The target is UPF0235 protein DRG58_00205, from Bacteria.

Target sequence: MSFFQPSPTGYLLKLKIVPGASQTQVAEVYGDQLKIRVAAPPQRGAANEALLAFLAQRLGISKSGLRLKSGGRDRAKVVEVLDSSPELAARLQALAPKDGK

Starting nanobody, numbered sequentially along the chain: DVQLVESGGGSVQAGGSLRLSCAASGKISANYPYGWFRQAPGKEREGVAAGSELFNITYYADSVKGRFTVSLDNAENTVYLQMNSLKPEDTALYYCAANDGVYGGLLRPSGYDYWGQGTQVTVSS

All structures here are computed, and the effect of each sequence change is inferred from a prediction rather than measured.

The first step is G104Q in the nanobody's CDR3, where the backbone of G104 hydrogen-bonds to target Y11. The mutation is predicted to diminish binding, so the starting design remains the parent, the best design so far. The variant cannot be placed reliably on the target. Glycine may allow a close approach or backbone bend that glutamine does not.

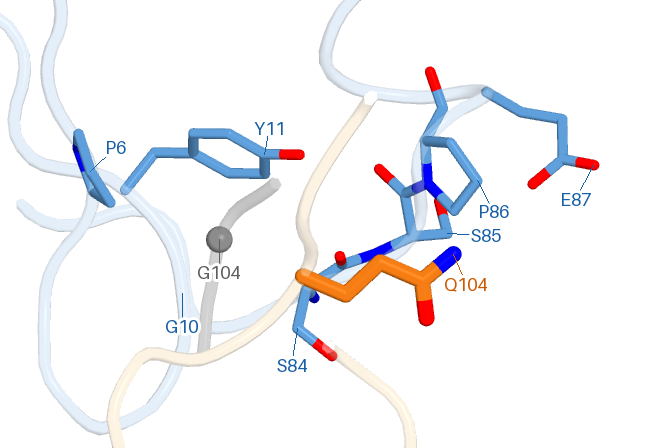
G104Q laid onto the parent's pose near target P6, Y11 and S84, with the old side chain gray, the new one orange and target residues blue. The close-ups each come from a single predicted structure, whose polar contacts are dashed; only those that persist from model to model count as bonds in the text.

Next door, G105S alters a residue whose backbone hydrogen-bonds with that of target S7 and G10, at either end of a short loop. Predicted affinity decreases. No dependable pose emerges, but backbone pairing brings two chains very close, and even serine may be too much to fit.

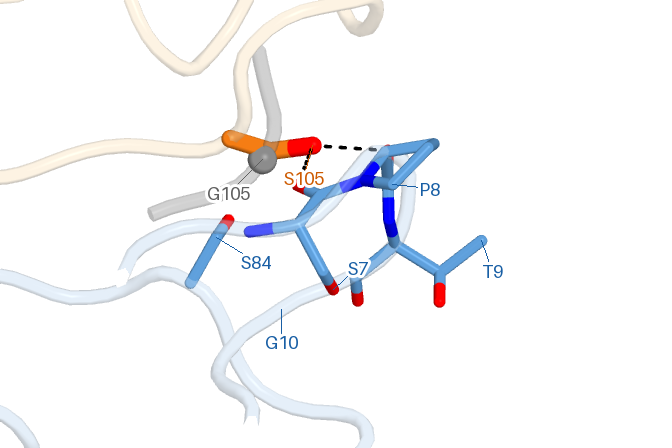
G105S beside target S7, P8, T9 and G10.

L106M replaces a CDR3 leucine that rests against target P6 and makes backbone hydrogen bonds with S7 and P8. It comes out behind in the prediction, with its position on the target uncertain. Methionine is also hydrophobic, but its flexible, unbranched chain may fit the proline ring less snugly.

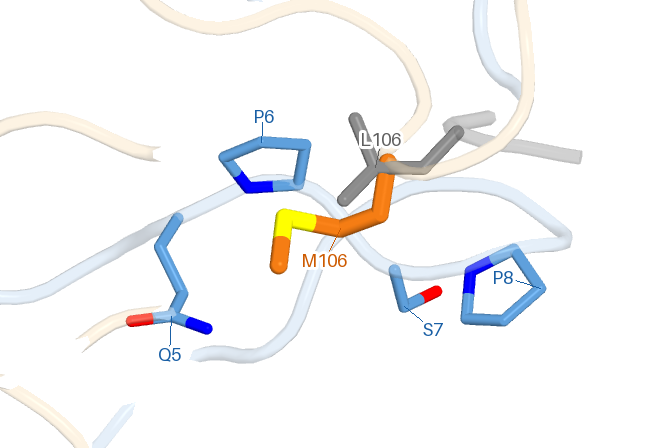
L106M with target Q5, P6, S7 and P8.

The fourth step combines Y103H and G104D. In the parent, Y103 lies against target P86, while G104 bonds to target Y11 through its backbone. Together the mutations are expected to reduce affinity. The complex is too uncertain to read, and this step alone cannot separate the smaller ring at 103 from the loss of glycine at 104.

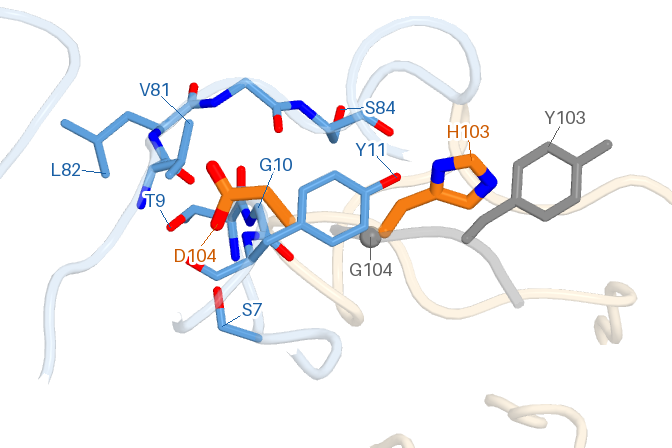
Y103H and G104D laid onto the parent's pose near target G10, Y11, D83 and S84.

In CDR2, F55R exchanges a phenylalanine that covers Q5 and P6 on a target strand. The variant falls behind the parent in the prediction and has no well-defined pose. Aromatic rings stack well on proline, and a flexible, charged arginine is probably a poor substitute.

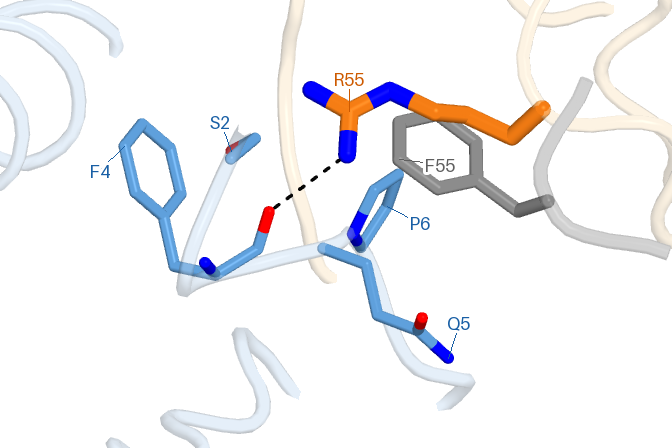
F55R near target F4, Q5 and P6.

G105Q returns to the glycine paired with the backbone of target S7 and G10. Binding is predicted to weaken. The model again fails to settle on an arrangement. With serine and glutamine both disfavored, the likely problem is having any side chain here.

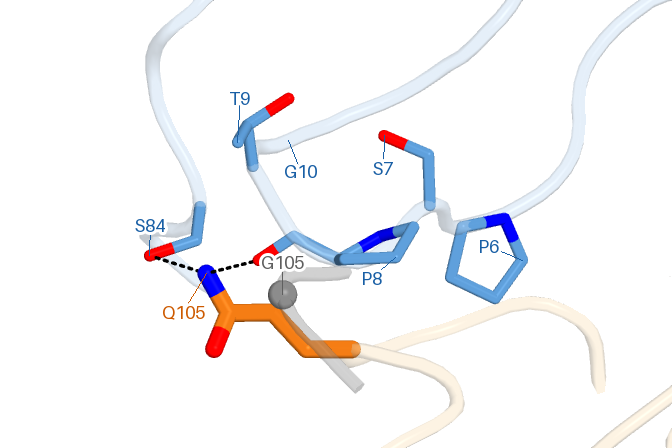
G105Q beside the target stretch from P6 to G10.

I57D changes a CDR2 isoleucine that only grazes target Q5 and P6. This step is expected to lower affinity. The variant's contacts cannot be trusted, though a charged carboxylate could be costly beside the nonpolar patch where binder F55 meets target P6.

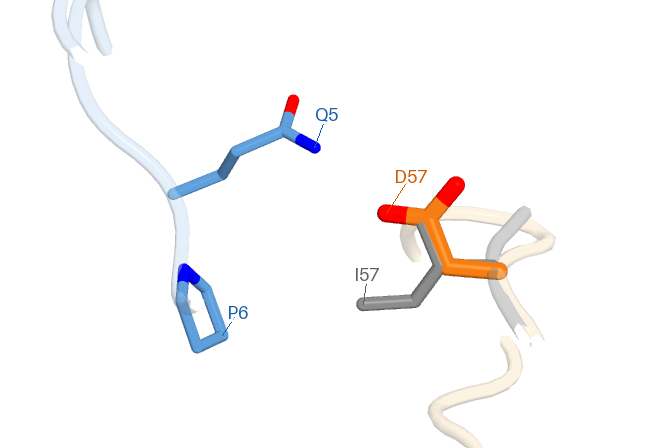
I57D laid onto the parent's pose near target Q5 and P6.

I57A trims the same isoleucine, with its light touch on target Q5 and P6, to a methyl group. Predicted affinity drops here too, and the pose is unresolved. Since alanine is uncharged, charge alone cannot explain both results. The bulk of isoleucine may complete the patch or support CDR2.

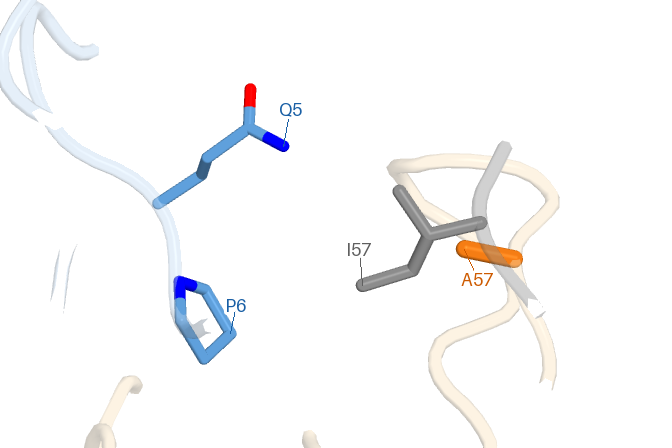
I57A next to target Q5 and P6.

G104D now appears by itself, at the glycine whose backbone bonds to target Y11. It is predicted to diminish binding, and no reliable complex is found. Like glutamine, aspartate may crowd the contact or strain the loop. This mutation could account for the fourth step's result, leaving the effect of Y103H unknown.

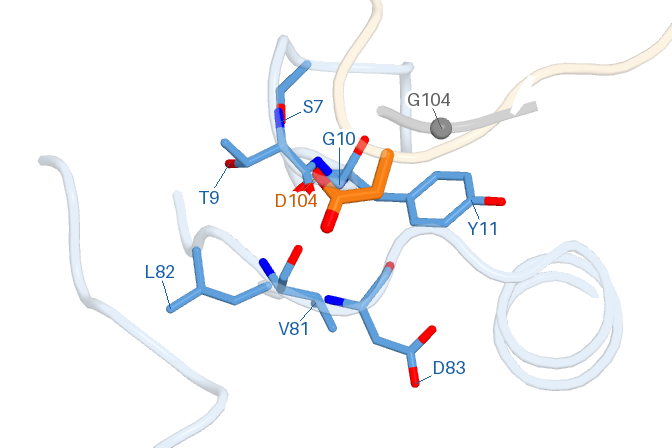
G104D laid onto the parent's pose near target G10, Y11, L82 and D83.

R108S shortens a CDR3 arginine that leans on target T9. Predicted affinity is about unchanged, and the starting design stays the parent. The variant's placement is uncertain, so what serine touches is unknown. The even result suggests that arginine's positive charge contributes little.

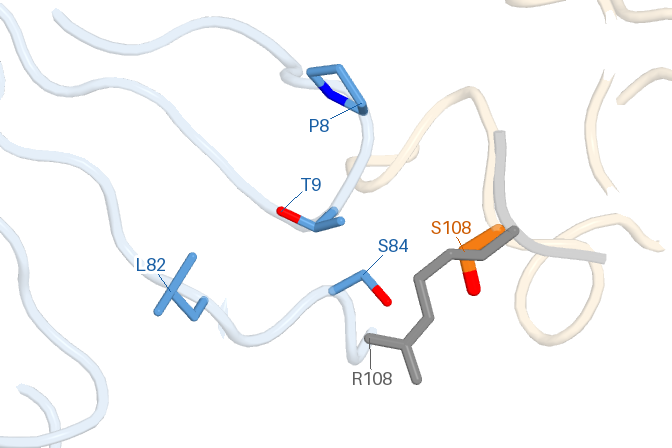
R108S with target P8, T9, L82 and S84.

F55L puts leucine in place of the ring lying over target Q5 and P6. The prediction puts this variant behind the parent. It gives no clear pose, but leucine and arginine both falling short suggests that the site favors a broad aromatic face, which hydrophobicity alone does not replace.

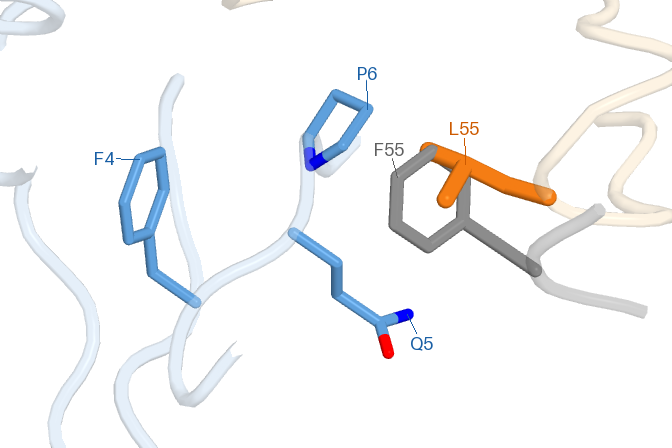
F55L near target F4, Q5 and P6.

V102I adds a carbon to a CDR3 valine that sits against target P6. The mutation is predicted to boost binding, and this variant becomes the parent. I102 brushes target Y11 and the helix residues A89 and Q93. The longer side chain may reach toward the helix while keeping valine's branching near the backbone, although such light contacts explain the gain only in part.

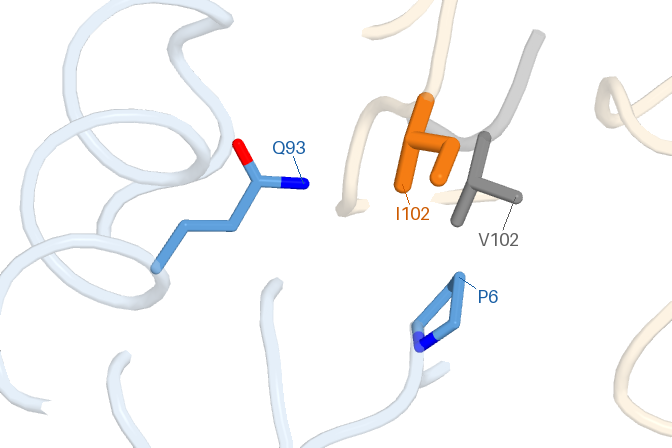
V102I with target P6 and Q93.

On this new parent, Y103D replaces the tyrosine resting on target P86. Predicted affinity decreases. D103 makes only glancing contact with target P6, Y11 and the loop from S84 to P86. Aspartate is probably too short to cover the proline, and its negative charge is a poor match for backbone carbonyl oxygens.

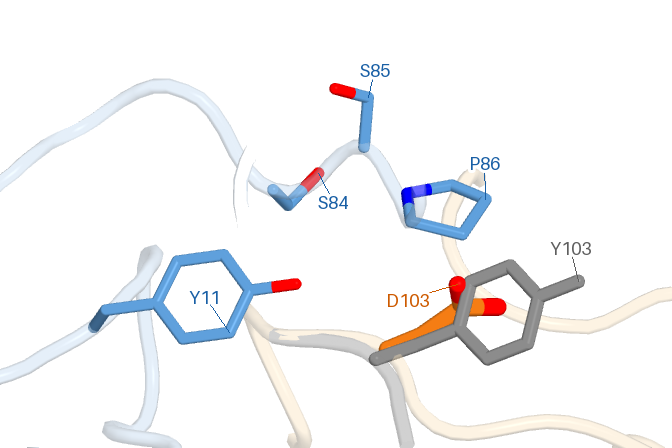
Y103D near target Y11, S84, S85 and P86.

Y103R puts a long, positive side chain in place of the same tyrosine on target P86. It comes out ahead in the prediction and is carried forward with V102I. R103 hydrogen-bonds to the backbone of target S84 and lies along S85 and P86, while binder S110 gains a hydrogen bond to S84. Arginine seems to offer what aspartate cannot: enough length to cover this loop and hydrogen-bond donors that suit its backbone.

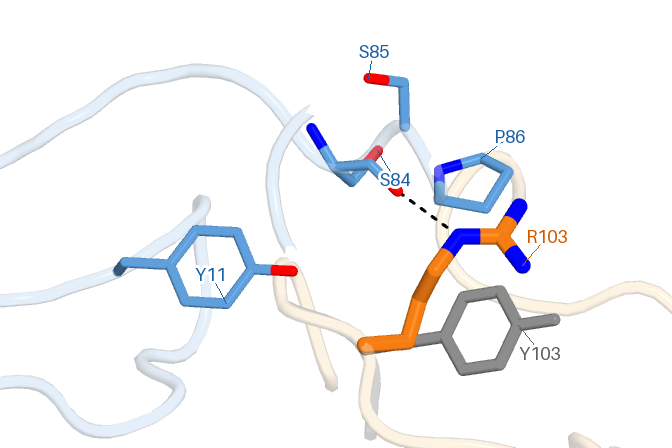
Y103R near target Y11, S84, S85 and P86.

The next step pairs G104Y with L106I. G104 supplies the backbone bond to target Y11, and L106 contacts target P6 while pairing with the backbone of S7 and P8. Predicted affinity falls sharply, and the variant has no trustworthy pose. A large ring at 104 fits the earlier pattern of disfavored glycine replacements, but isoleucine's different branching could also contribute.

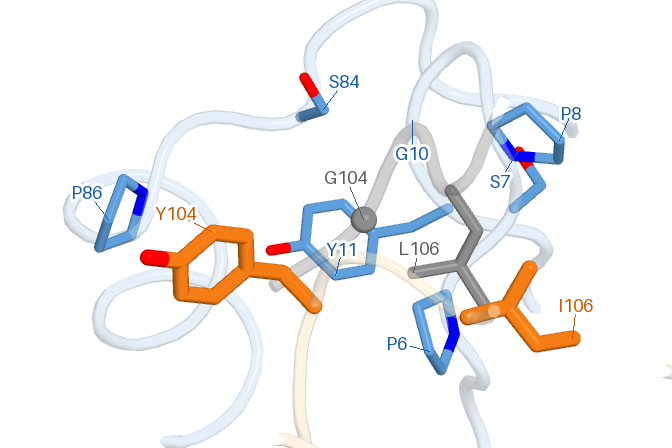
G104Y and L106I among target P6, S7, P8, Y11 and P86.

Y59F and G104K are made together. In the current parent, CDR2 residue Y59 hydrogen-bonds to target Q5 and the backbone of P6 and lies against S7 and P8; G104 still bonds to target Y11. The pair is expected to reduce affinity greatly. The binding geometry is left undetermined. Phenylalanine lacks tyrosine's hydrogen-bonding hydroxyl and lysine adds bulk at 104, but their shares of the loss cannot be separated.

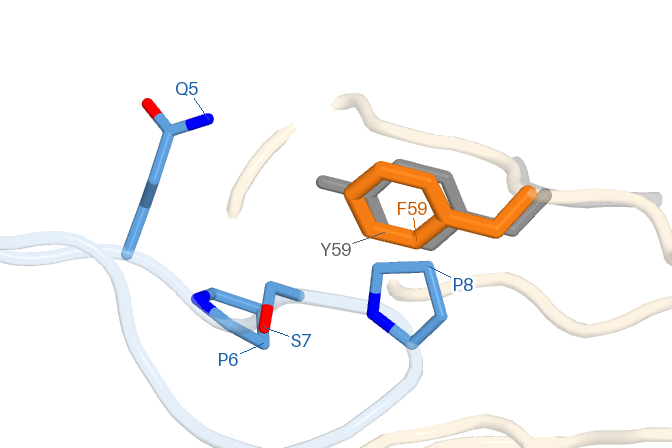
Y59F with target Q5, P6, S7 and P8.

G105L and L106F enlarge neighbors that pair with the backbone of target S7, P8 and G10, with L106 also touching P6. This variant comes out far behind in the prediction, without a credible pose. Leucine at 105 plausibly obstructs the pairing, as suspected for serine and glutamine. L106F is never tested alone, so its effect stays open.

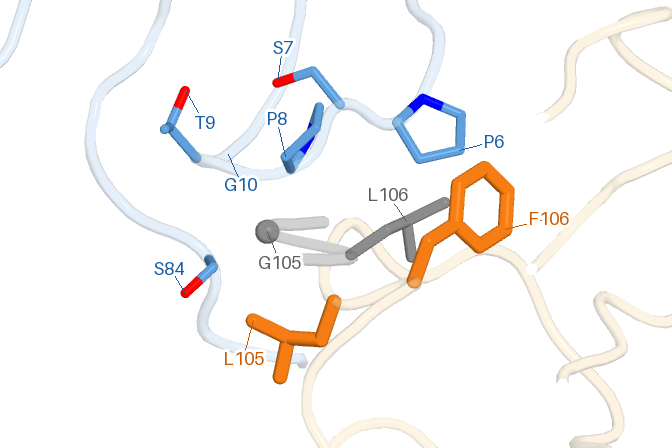
G105L and L106F beside the target stretch from P6 to G10.

I28L changes a CDR1 residue that has no consistent contact with the target. The prediction shows essentially no difference, and the mutation is not kept. L28 stays clear of the interface as well, as might be expected for a conservative exchange at a distance.

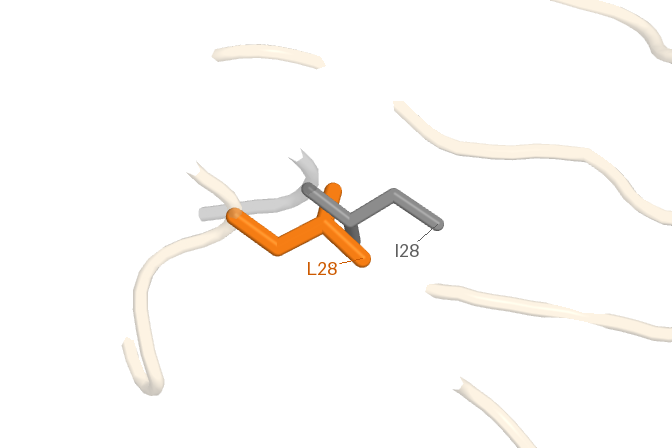
I28L, with no target residue close enough to be drawn.

L107F and R108L change adjacent CDR3 residues. L107 lies against target P8 and shares a backbone hydrogen bond with it, while R108 touches target T9. The pair is expected to enhance affinity, and both mutations are kept. F107 and L108 preserve those contacts. Binder P33 now meets target P6 and L106 reaches target S7, although Y59 loses its bond to the P6 backbone. An aromatic ring may suit the proline, and leucine the methyl group of threonine, but neither mutation can be credited alone.

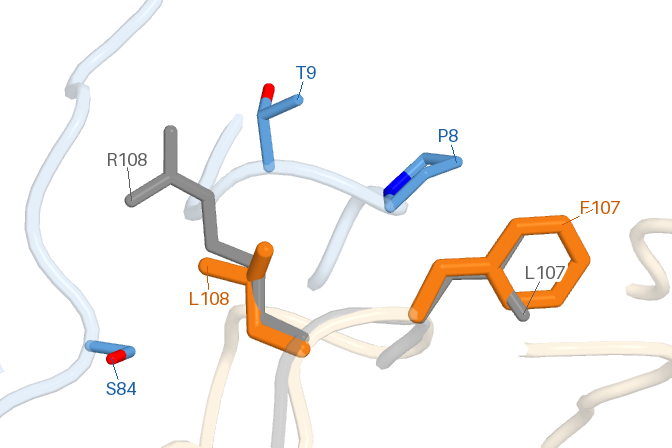
L107F and R108L with target P8, T9 and S84.

The best design overall carries V102I, Y103R, L107F and R108L. It comes out far ahead of the start in the prediction, and its modelled interface is moderately confident.

Final sequence: DVQLVESGGGSVQAGGSLRLSCAASGKISANYPYGWFRQAPGKEREGVAAGSELFNITYYADSVKGRFTVSLDNAENTVYLQMNSLKPEDTALYYCAANDGIRGGLFLPSGYDYWGQGTQVTVSS

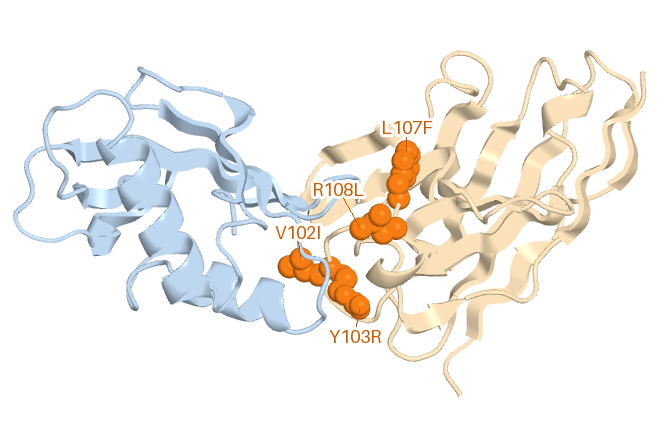
The whole final complex, with the target pale blue, the binder pale orange and side chains that differ from the start as orange spheres.

The predictions favor a binder that follows the target's backbone from S7 to Y11. Binder positions 104 to 107 carry these hydrogen bonds, and glycine is preferred at both 104 and 105. Every variant with a side chain at either position falls behind, whether the addition is small, charged or hydrophobic.

Around that backbone pairing, the predictions favor nonpolar cover for the target's prolines. Target P6 is met by binder P33, F55, I57 and L106, with an aromatic ring preferred at 55, a sizeable hydrophobic side chain at 57, and leucine over methionine at 106. Target P8 is covered by binder Y59 and F107, though neither is tested in isolation. Position 108, beside target T9, appears tolerant and does not seem to need a charge.

On the other side of the site, the favored choices are isoleucine at binder position 102, reaching target A89, and arginine at 103, which spans target S84 to P86 and hydrogen-bonds to the S84 backbone, with binder S110 also bonding to S84. The changes to avoid, by these predictions, are replacing either of the two glycines, shrinking or charging the side chains at 55 and 57, and putting a short acidic residue at 103.